Student: Which surface of the target, DNA-binding protein HU-beta, does this antibody Fv cover? Here are the sequences.

Target: MNQRELAWQVAKQLDYNKADVEEIIDCFLRNITTAMAAGEKVRLVGFGIFETHNRAGREGRNPQTGEKIFIPETKTPAFIAGRVLKDAVKHTPQTETPPLS

Starting Fv: VH: EVQLQESGPSLVKPSQTLSLTCSVTGDSISRTAWSWIRKFPGNKLEYMGYITIRGKTRYHPSLKSRISITRDTSKNQYYLQLNSVTTEDTATYYCARDPLDYWGQGTSVTVSS VL: DIVLTQSPATLSVTPGDSVSLSCRASQSVDFLLHWYQQKSHESPRLLIKYITTRASGIPSRFSGSGSGTDFTLSINSVETEDFGMYFCQQDEKHISTFGGGTKLEIK

Co-folded model of the target and the binder:
Amino acid sequence: MNQRELAWQVAKQLDYNKADVEEIIDCFLRNITTAMAAGEKVRLVGFGIFETHNRAGREGRNPQTGEKIFIPETKTPAFIAGRVLKDAVKHTPQTETPPLS
Amino acid sequence: EVQLQESGPSLVKPSQTLSLTCSVTGDSISRTAWSWIRKFPGNKLEYMGYITIRGKTRYHPSLKSRISITRDTSKNQYYLQLNSVTTEDTATYYCARDPLDYWGQGTSVTVSS
Amino acid sequence: DIVLTQSPATLSVTPGDSVSLSCRASQSVDFLLHWYQQKSHESPRLLIKYITTRASGIPSRFSGSGSGTDFTLSINSVETEDFGMYFCQQDEKHISTFGGGTKLEIK
């Protein structure tokens, strides 16, 4: 499933214009990117947390020359799934769908 | 697994109201959109309309004046009402989950005096 | 309304033949084109969604292609269980339309 297909599903499930939903999702993702690039966490209740992990700078070696080099600090985006999402992926309800909440 | 079952009369007189029930098991009707589709003699399919997660409805423009789709989430059922029927409403009626991945068995309805 | 024209209306083949069914839309339906199979006395069954994606449990001999207004359902090496009606559906509008169908029958 790609982003356009997901947008269409959302649009149908809510009876919204699909182009508007596409724009909303695109803007949503852009705002997550911008917030994370600024060092902020994006916490989505019932889903998970988007955050940036830092790897400290360290000393290494040039693999071609053997010369000591400094490997600078790097920032890596990460997603930490929340319990509700983990449980949904691990288990499928057998006969009932939870109430909308 | 998701199952849908239509129920209602097989014969309706002209000018009366056709009322059908779709009973759903294996999924909650409040989680997605649900549709009514009919197949005319001659194998023509018509998408009649749907009801959404929030209970909003959208109808085929040609039916808008006489169609109503409603639901009862406590019974996990949704309903079709079609007012002022004519012989041209003779068809097999299906309920289905959007995006039409699960269909009921269909119920044949004849409109005749 | 978006009109979907399917051709041919009837396609007579021998099991083992490979066939293509055409669906032409009166205007662009973007990626929102789906295919259904309906055998005698059965409900329609989703085969292909979003032009090319096989639905769950659909054999790999079924494939979809096309773009914009011209779409094709292909069946590689038709089997005896494949005979029946085939419909295309557009979802570009909130109220969908279906094609008139192609009957696939034994020669």
């Amino acid at each position: 499933m790609n982003q356009r297909e997901l947008a269409w599903q959302v649009a149908k499930q809510l009876d919204y214009n699909k182009a508007d939903v596409e724009e909303i999702i695109d803007c949503f993702l852009r705002n997550i990117t911008t917030a994370m690039a600024a060092g902020e966490k994006v916490r989505l209740v019932g889903f998970g947390i988007f955050e940036t992990h830092n790897r400290a700078g360290r000393e290494g070696r040039n693999p071609q020359t053997g010369e000591k080099i400094f490997i600078p600090e790097t920032k890596t985006p990460a997603f930490i799934a929340g319990r509700v999402l983990k449980d949904a992926v691990k288990h499928t309800p057998q006969t009932e769908t939870p109430p909308l909440s | 697994e998701v199952q849908l079952q239509e129920s209602g009369p097989s014969l309706v007189k002209p000018s009366q109201t056709l009322s059908l029930t779709c009973s759903v098991t294996g999924d909650s009707i409040s989680r997605t959109a649900w549709s009514w589709i009919r197949k005319f003699p001659g194998n023509k399919l018509e998408y009649m309309g749907y009801i959404t997660i929030r209970g909003k409805t959208r109808y085929h423009p040609s039916l808008k004046s006489r169609i109503s789709i409603t639901r009862d989430t406590s019974k996990n059922q949704y309903y079709l009402q079609l007012n002022s029927v004519t012989t041209e409403d003779t068809a097999t009626y299906y309920c289905a989950r959007d995006p039409l991945d699960y269909w009921g068995q269909g119920t044949s309805v004849t409109v005749s005096s | 309304d978006i009109v979907l024209t399917q051709s041919p209306a009837t396609l007579s083949v021998t099991p083992g033949d490979s066939v293509s069914l055409s669906c032409r839309a009166s205007q662009s339906v973007d990626f929102l084109l789906h295919w259904y199979q309906q055998k005698s006395h059965e409900s329609p069954r989703l085969l292909i969604k979003y032009i090319t994606t096989r639905a769950s449990g659909i054999p790999s001999r079924f494939s979809g292609s096309g773009s914009g207004t011209d779409f094709t359902l292909s069946i590689n090496s038709v089997e005896t269980e494949d005979f029946g009606m085939y419909f295309c559906q557009q979802d570009e509008k909130h109220i969908s339309t279906f094609g008139g169908g192609t009957k696939l029958e034994i020669k």

Tutor: Mainly the helix near the N-terminus and the loop after it, from Arg4 to Lys18. The structures and binding effects we discuss are all predictions, not measurements. HC and LC mark the antibody's heavy and light chains, each numbered sequentially, and the parent is the best design so far.

Student: LC Tyr50, in CDR-L2, rests against target Glu5 and Trp8. What does LC p.Tyr50His do?

Tutor: It is computed to be neutral. Histidine keeps the Glu5 contact but loses Trp8, so a smaller ring seems adequate.

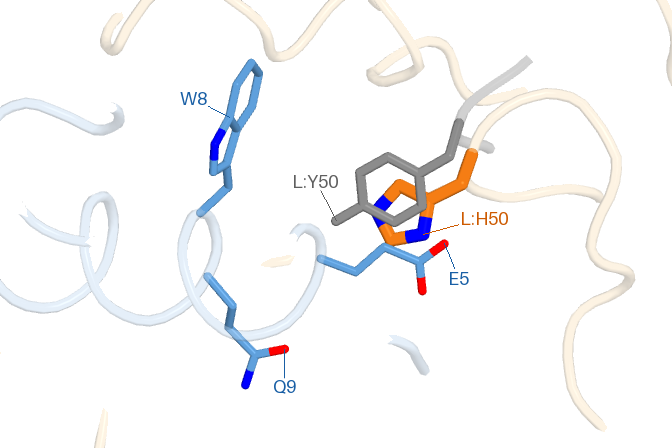
LC p.Tyr50His beside target Glu5, Trp8 and Gln9, with the old side chain gray, the new one orange and target residues blue. The close-ups each come from a single predicted structure, whose polar contacts are dashed; the text counts only contacts that most of the models share.

Student: And LC p.Tyr50Gly, at the same spot?

Tutor: That underperforms in silico. Glycine only grazes target Glu5, probably leaving the helix too exposed.

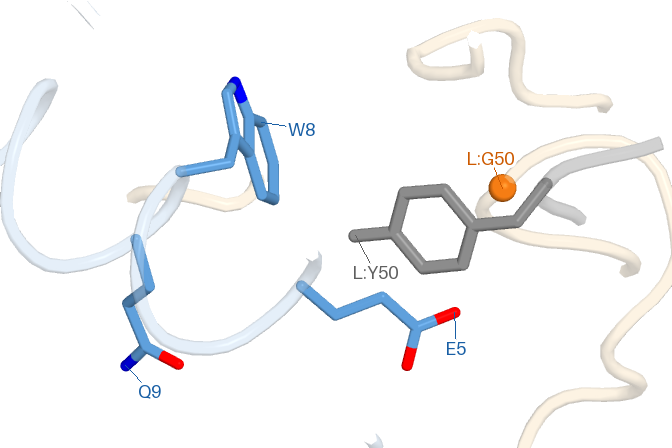
LC p.Tyr50Gly with target Glu5, Trp8 and Gln9.

Student: What about HC p.Ile53Val/LC p.Asp30Gln/LC p.Glu92Gln?

Tutor: HC Ile53, in CDR-H2, packs against target Gln13 and hydrogen-bonds to it, backbone to backbone. The LC acids form salt bridges with target Arg4 and Lys18, respectively. The mutant comes out behind in the prediction. Both bridges vanish and valine hardly reaches the target; any of these losses could be responsible.

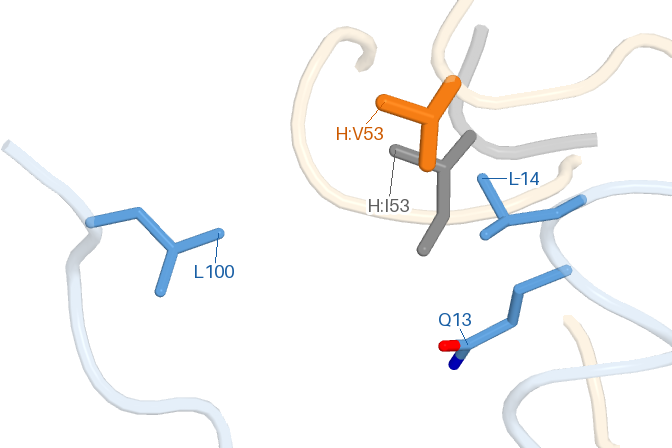
HC p.Ile53Val with target Gln13, Leu14 and Leu100.

Student: LC His94, in CDR-L3, hydrogen-bonds to target Lys12 and Asp15. How does LC p.His94Gln fare?

Tutor: About level with the parent in the prediction. Glutamine retains the bond to Asp15, which may suffice.

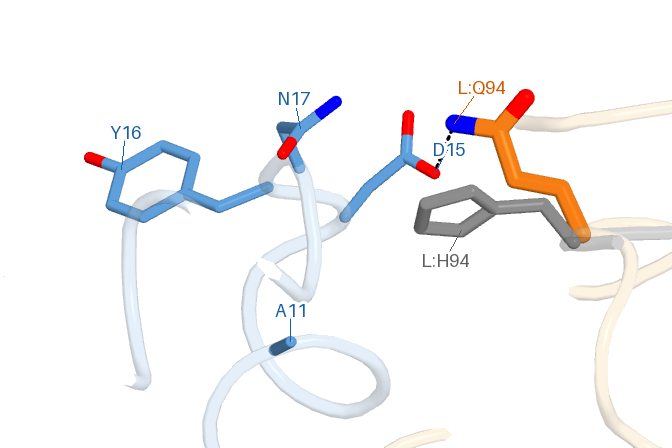
LC p.His94Gln with target Ala11, Asp15, Tyr16 and Asn17.

Student: In the same loop, LC Asp91 lies against target Trp8. What of LC p.Asp91Phe?

Tutor: The computed effect is negligible. Phenylalanine finds no lasting contact; being near a tryptophan does not guarantee stacking.

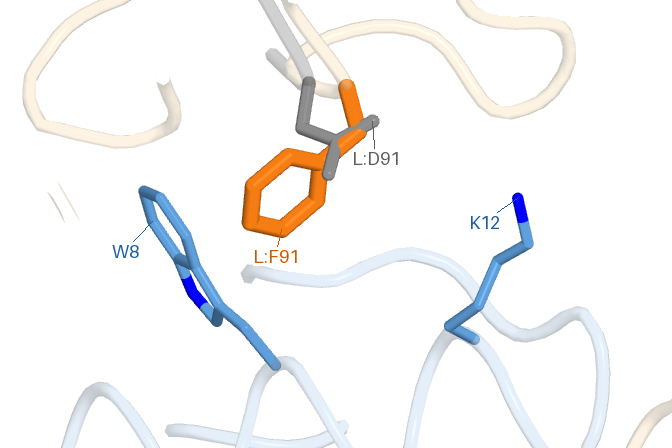
LC p.Asp91Phe with target Trp8 and Lys12.

Student: What happens with HC p.Asp27Asn/HC p.Tyr50Ile/LC p.Tyr50Lys?

Tutor: HC Asp27 has no stable contact, HC Tyr50 lies against target Lys12 and hydrogen-bonds to Asp15, and LC Tyr50 covers target Glu5 and Trp8. The combination is computed to be strongly unfavorable, with no reliable binding arrangement. Removing both rings may be the cause, but the mutations cannot be separated.

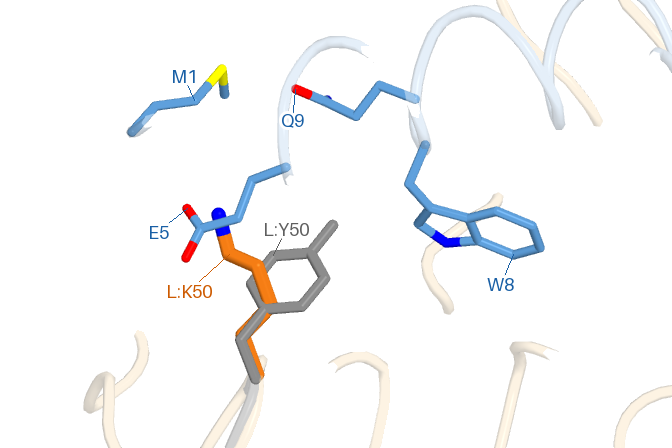
LC p.Tyr50Lys, overlaid on the parent's pose, with target Met1, Glu5, Trp8 and Gln9.

Student: And HC p.Arg31Lys/HC p.Tyr50Glu/HC p.Arg58Val?

Tutor: HC Arg31 brushes target Gln13, HC Tyr50 spans target Lys12 and Asp15, and HC Arg58 forms a salt bridge with Asp15. This mutant falls far behind in the prediction and cannot be placed with confidence. Plausibly, removing a positive partner and adding an acid makes the surface inhospitable to Asp15.

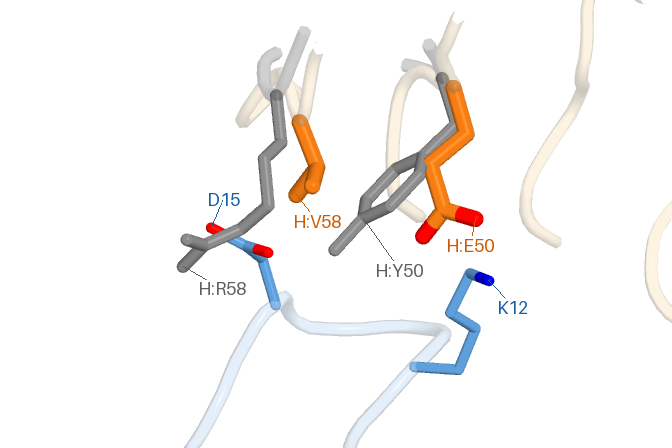
HC p.Tyr50Glu/HC p.Arg58Val, overlaid on the parent's pose, with target Lys12 and Asp15.

Student: HC Asp98, in CDR-H3, makes a salt bridge with target Lys12. What does HC p.Asp98Phe do?

Tutor: It outperforms in silico and becomes the parent. The ring packs against target Trp8, Gln9, Lys12 and Gln13, and that broader coverage apparently outweighs the lost bridge. LC Tyr50 also gains a hydrogen bond to target Gln9.

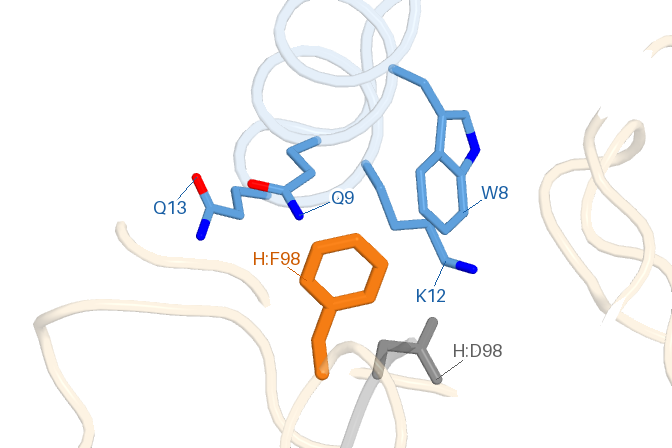
HC p.Asp98Phe with target Trp8, Gln9, Lys12 and Gln13.

Student: In this parent, HC Thr52 of CDR-H2 sits against target Gln13, Leu14 and Asp15. What about HC p.Thr52Lys?

Tutor: It underperforms badly in silico, leaving no trustworthy model of the complex. Despite the nearby acid, a long lysine probably cannot fit where threonine does.

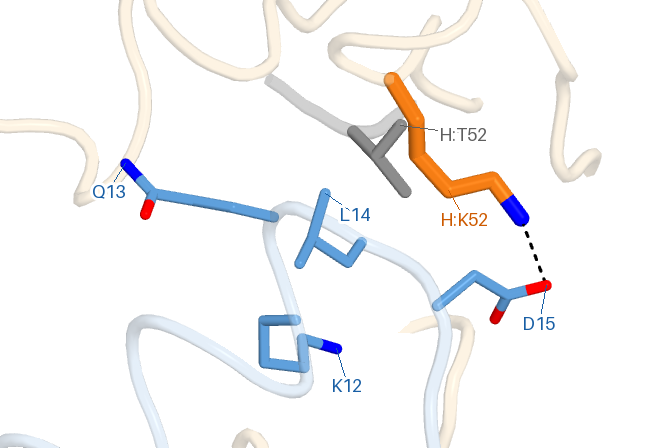
HC p.Thr52Lys with target Lys12, Gln13, Leu14 and Asp15.

Student: Suppose HC p.Phe98Glu replaces the ring lying along the target helix?

Tutor: The prediction is essentially a tie, so phenylalanine stays. Glutamate restores the salt bridge to target Lys12 while several LC contacts rearrange. Perhaps its extra length lets it pair more comfortably than aspartate.

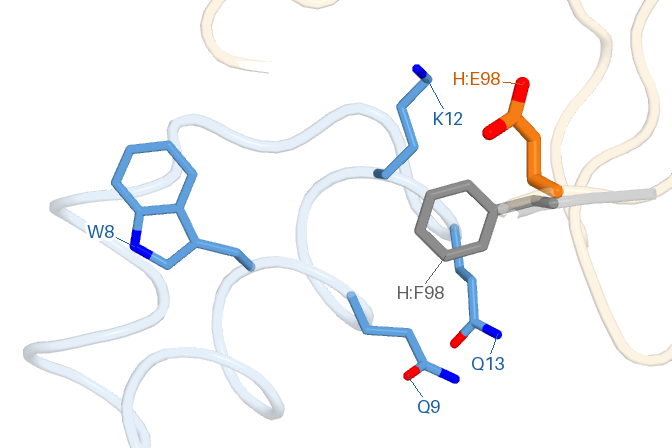
HC p.Phe98Glu with target Trp8, Gln9, Lys12 and Gln13.

Student: How about HC p.Tyr50Glu/HC p.Lys56Arg/LC p.Ser96Gln?

Tutor: HC Tyr50 contacts target Lys12 and Asp15, HC Lys56 forms a salt bridge with Asp15, and LC Ser96 skims target Lys12. The set is computed to be unfavorable. All the new side chains make only glancing contact, and a loosened hold on Asp15 is a likely cause.

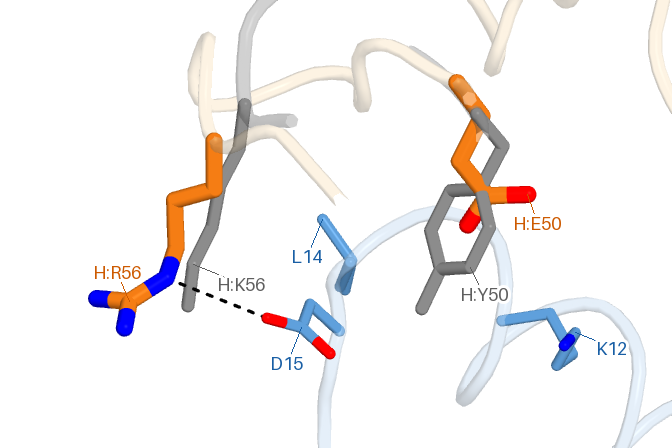
HC p.Tyr50Glu/HC p.Lys56Arg with target Lys12, Leu14 and Asp15.

Student: LC Asp91 now has packing and a backbone hydrogen bond with target Trp8, plus a salt bridge to Lys12. What does LC p.Asp91Asn do?

Tutor: It comes out far behind in the prediction, without a dependable pose. Phenylalanine was tolerated here earlier, but HC Asp98 was then present. With that acid gone, target Lys12 may depend on this one.

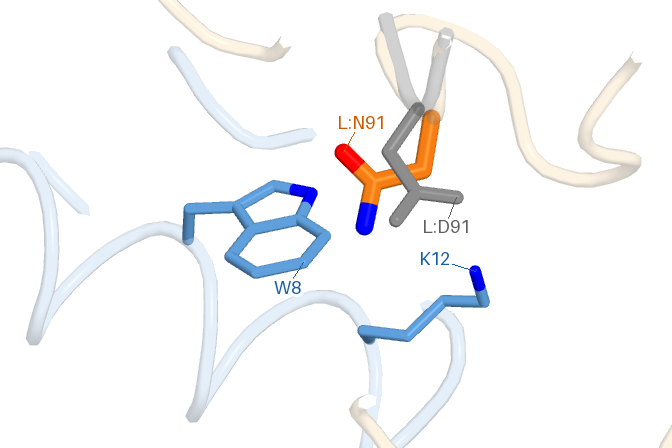
LC p.Asp91Asn, overlaid on the parent's pose, with target Trp8 and Lys12.

Student: HC Arg31, in CDR-H1, only brushes target Gln13. And HC p.Arg31Thr?

Tutor: No appreciable change is computed. Threonine's contact is just as faint, as might be expected at the rim of an interface.

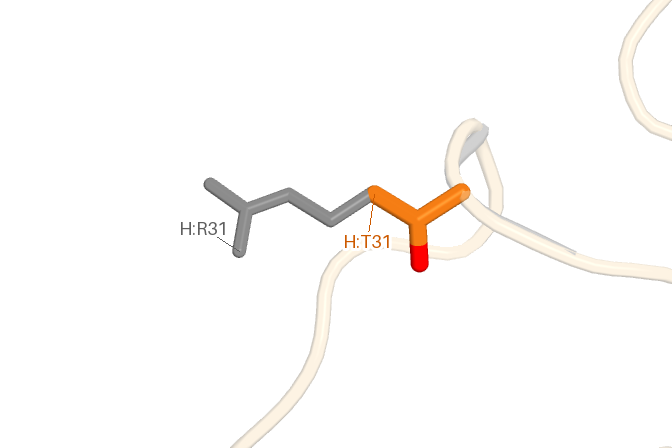
HC p.Arg31Thr, with the parent overlaid on the mutant's pose and no target residue near enough to draw.

Student: HC Arg54, in CDR-H2, leans on target Leu14. What of HC p.Arg54Gly?

Tutor: It performs much like the parent in silico. The contact disappears, which suggests it contributes little here.

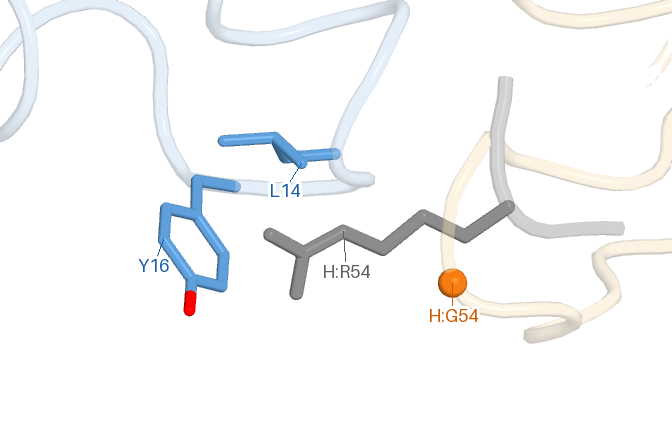
HC p.Arg54Gly with target Leu14 and Tyr16.

Student: HC Ala33, in CDR-H1, scarcely reaches target Lys12 and Gln13. How does HC p.Ala33Leu fare?

Tutor: It comes out ahead in the prediction and is carried forward. Leucine packs against both residues, probably filling space beside the hydrocarbon parts of their side chains. HC Tyr50 loses contact with target Asp15, apparently an affordable trade.

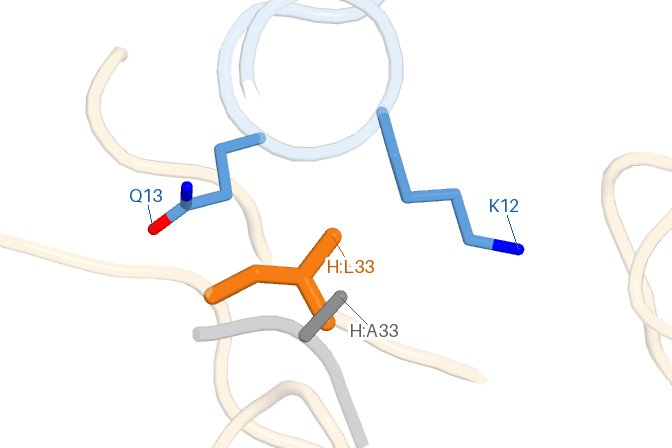
HC p.Ala33Leu with target Lys12 and Gln13.

Student: HC Phe98 still covers target Trp8, Gln9, Lys12 and Gln13. What does HC p.Phe98Tyr do?

Tutor: The added hydroxyl is computed to be unfavorable. This residue, LC Tyr50 and LC Asp91 all lose their packing against target Trp8. Since polar glutamate was tolerated earlier, the trouble may be the bulkier ring shifting the fit.

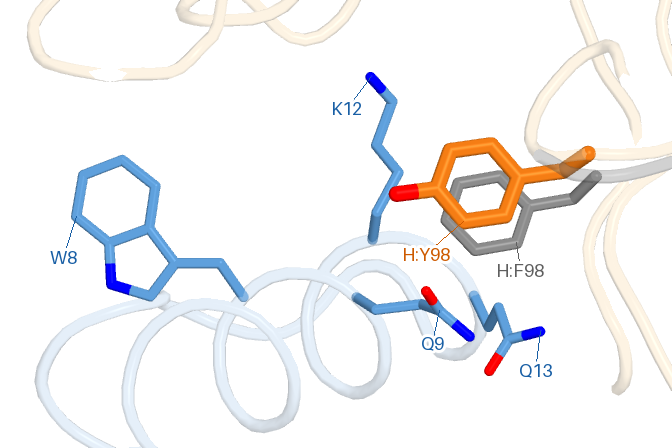
HC p.Phe98Tyr with target Trp8, Gln9, Lys12 and Gln13.

Student: LC Leu32, in CDR-L1, also packs against target Trp8. And LC p.Leu32Tyr?

Tutor: That mutant underperforms in silico. Tyrosine reaches target Trp8 and Lys18, but HC Phe98, LC Phe31 and LC Tyr50 lose their packing on Trp8. The large ring seems to crowd out its neighbors.

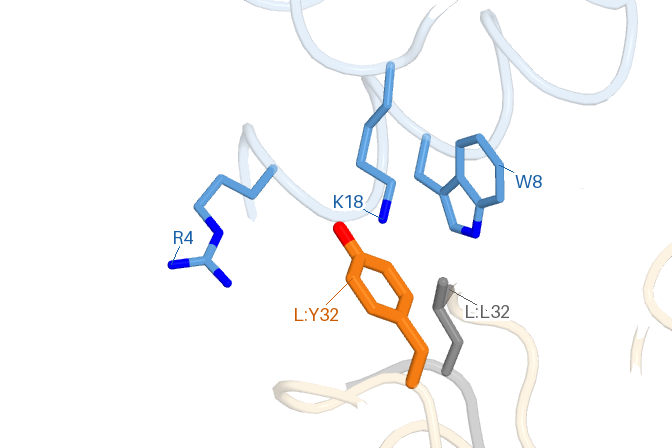
LC p.Leu32Tyr with target Arg4, Trp8 and Lys18.

Student: What about HC p.Lys56Ile/LC p.Tyr50Phe/LC p.His94Gln?

Tutor: HC Lys56 forms a salt bridge with target Asp15, LC Tyr50 covers target Glu5, Trp8 and Gln9 and hydrogen-bonds to the last, and LC His94 makes a backbone hydrogen bond with target Lys12. Together the mutations are computed to be favorable, and all are kept. Isoleucine still packs against Asp15, phenylalanine covers the same patch, and glutamine retains the backbone bond. HC Arg54 gains a hydrogen bond to the backbone of target Leu14. These contacts do not clearly explain the gain, and no single mutation can be credited.

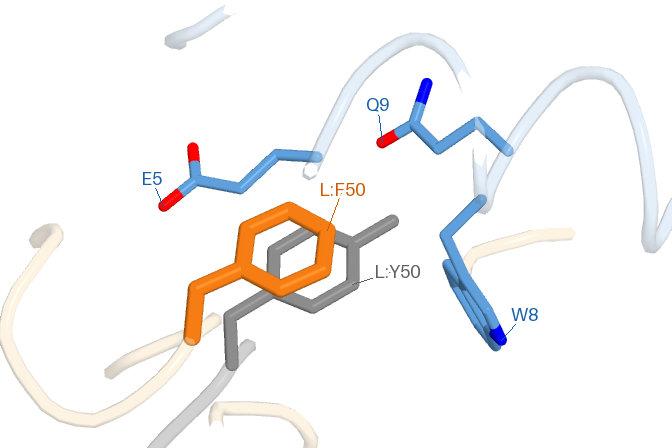
LC p.Tyr50Phe with target Glu5, Trp8 and Gln9.

Student: Which design is best overall?

Tutor: That one, carrying HC p.Ala33Leu/HC p.Lys56Ile/HC p.Asp98Phe/LC p.Tyr50Phe/LC p.His94Gln. It comes out far ahead of the start in the prediction, though its modelled interface is only moderately certain.

Final Fv: VH: EVQLQESGPSLVKPSQTLSLTCSVTGDSISRTLWSWIRKFPGNKLEYMGYITIRGITRYHPSLKSRISITRDTSKNQYYLQLNSVTTEDTATYYCARFPLDYWGQGTSVTVSS VL: DIVLTQSPATLSVTPGDSVSLSCRASQSVDFLLHWYQQKSHESPRLLIKFITTRASGIPSRFSGSGSGTDFTLSINSVETEDFGMYFCQQDEKQISTFGGGTKLEIK

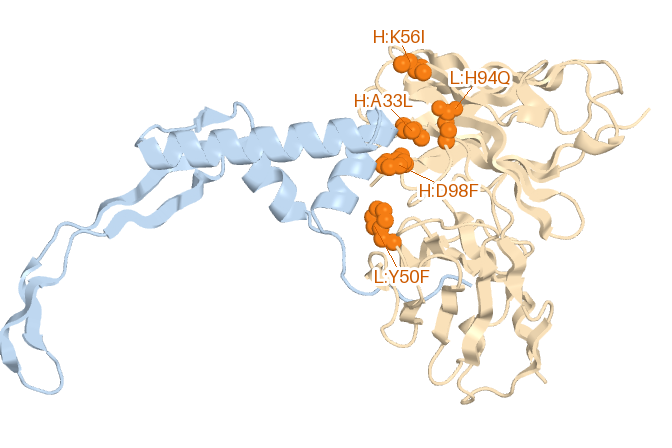
The whole final complex, with the target pale blue, the binder pale orange and the side chains that differ from the start as orange spheres.

Student: So what does this target want from a binder?

Tutor: The predictions favor fitted hydrophobic packing along the helix: leucine at HC 33 against target Lys12 and Gln13, and phenylalanine at HC 98, where glutamate did about as well. Around target Trp8, they favor leucine at LC 32 and a ring at LC 50.

They also favor keeping LC Asp91 once HC 98 is uncharged, and threonine rather than lysine at HC 52. Less certainly, since these changed only in combinations, they support retaining HC Tyr50 and HC Ile53, along with HC Arg58, LC Asp30 and LC Glu92 opposite target Asp15, Arg4 and Lys18, respectively. HC 31 and HC 54 look permissive. The changes they warn against are stripping LC 50 to glycine, crowding target Trp8 with tyrosine at HC 98 or LC 32, and removing several polar partners at once.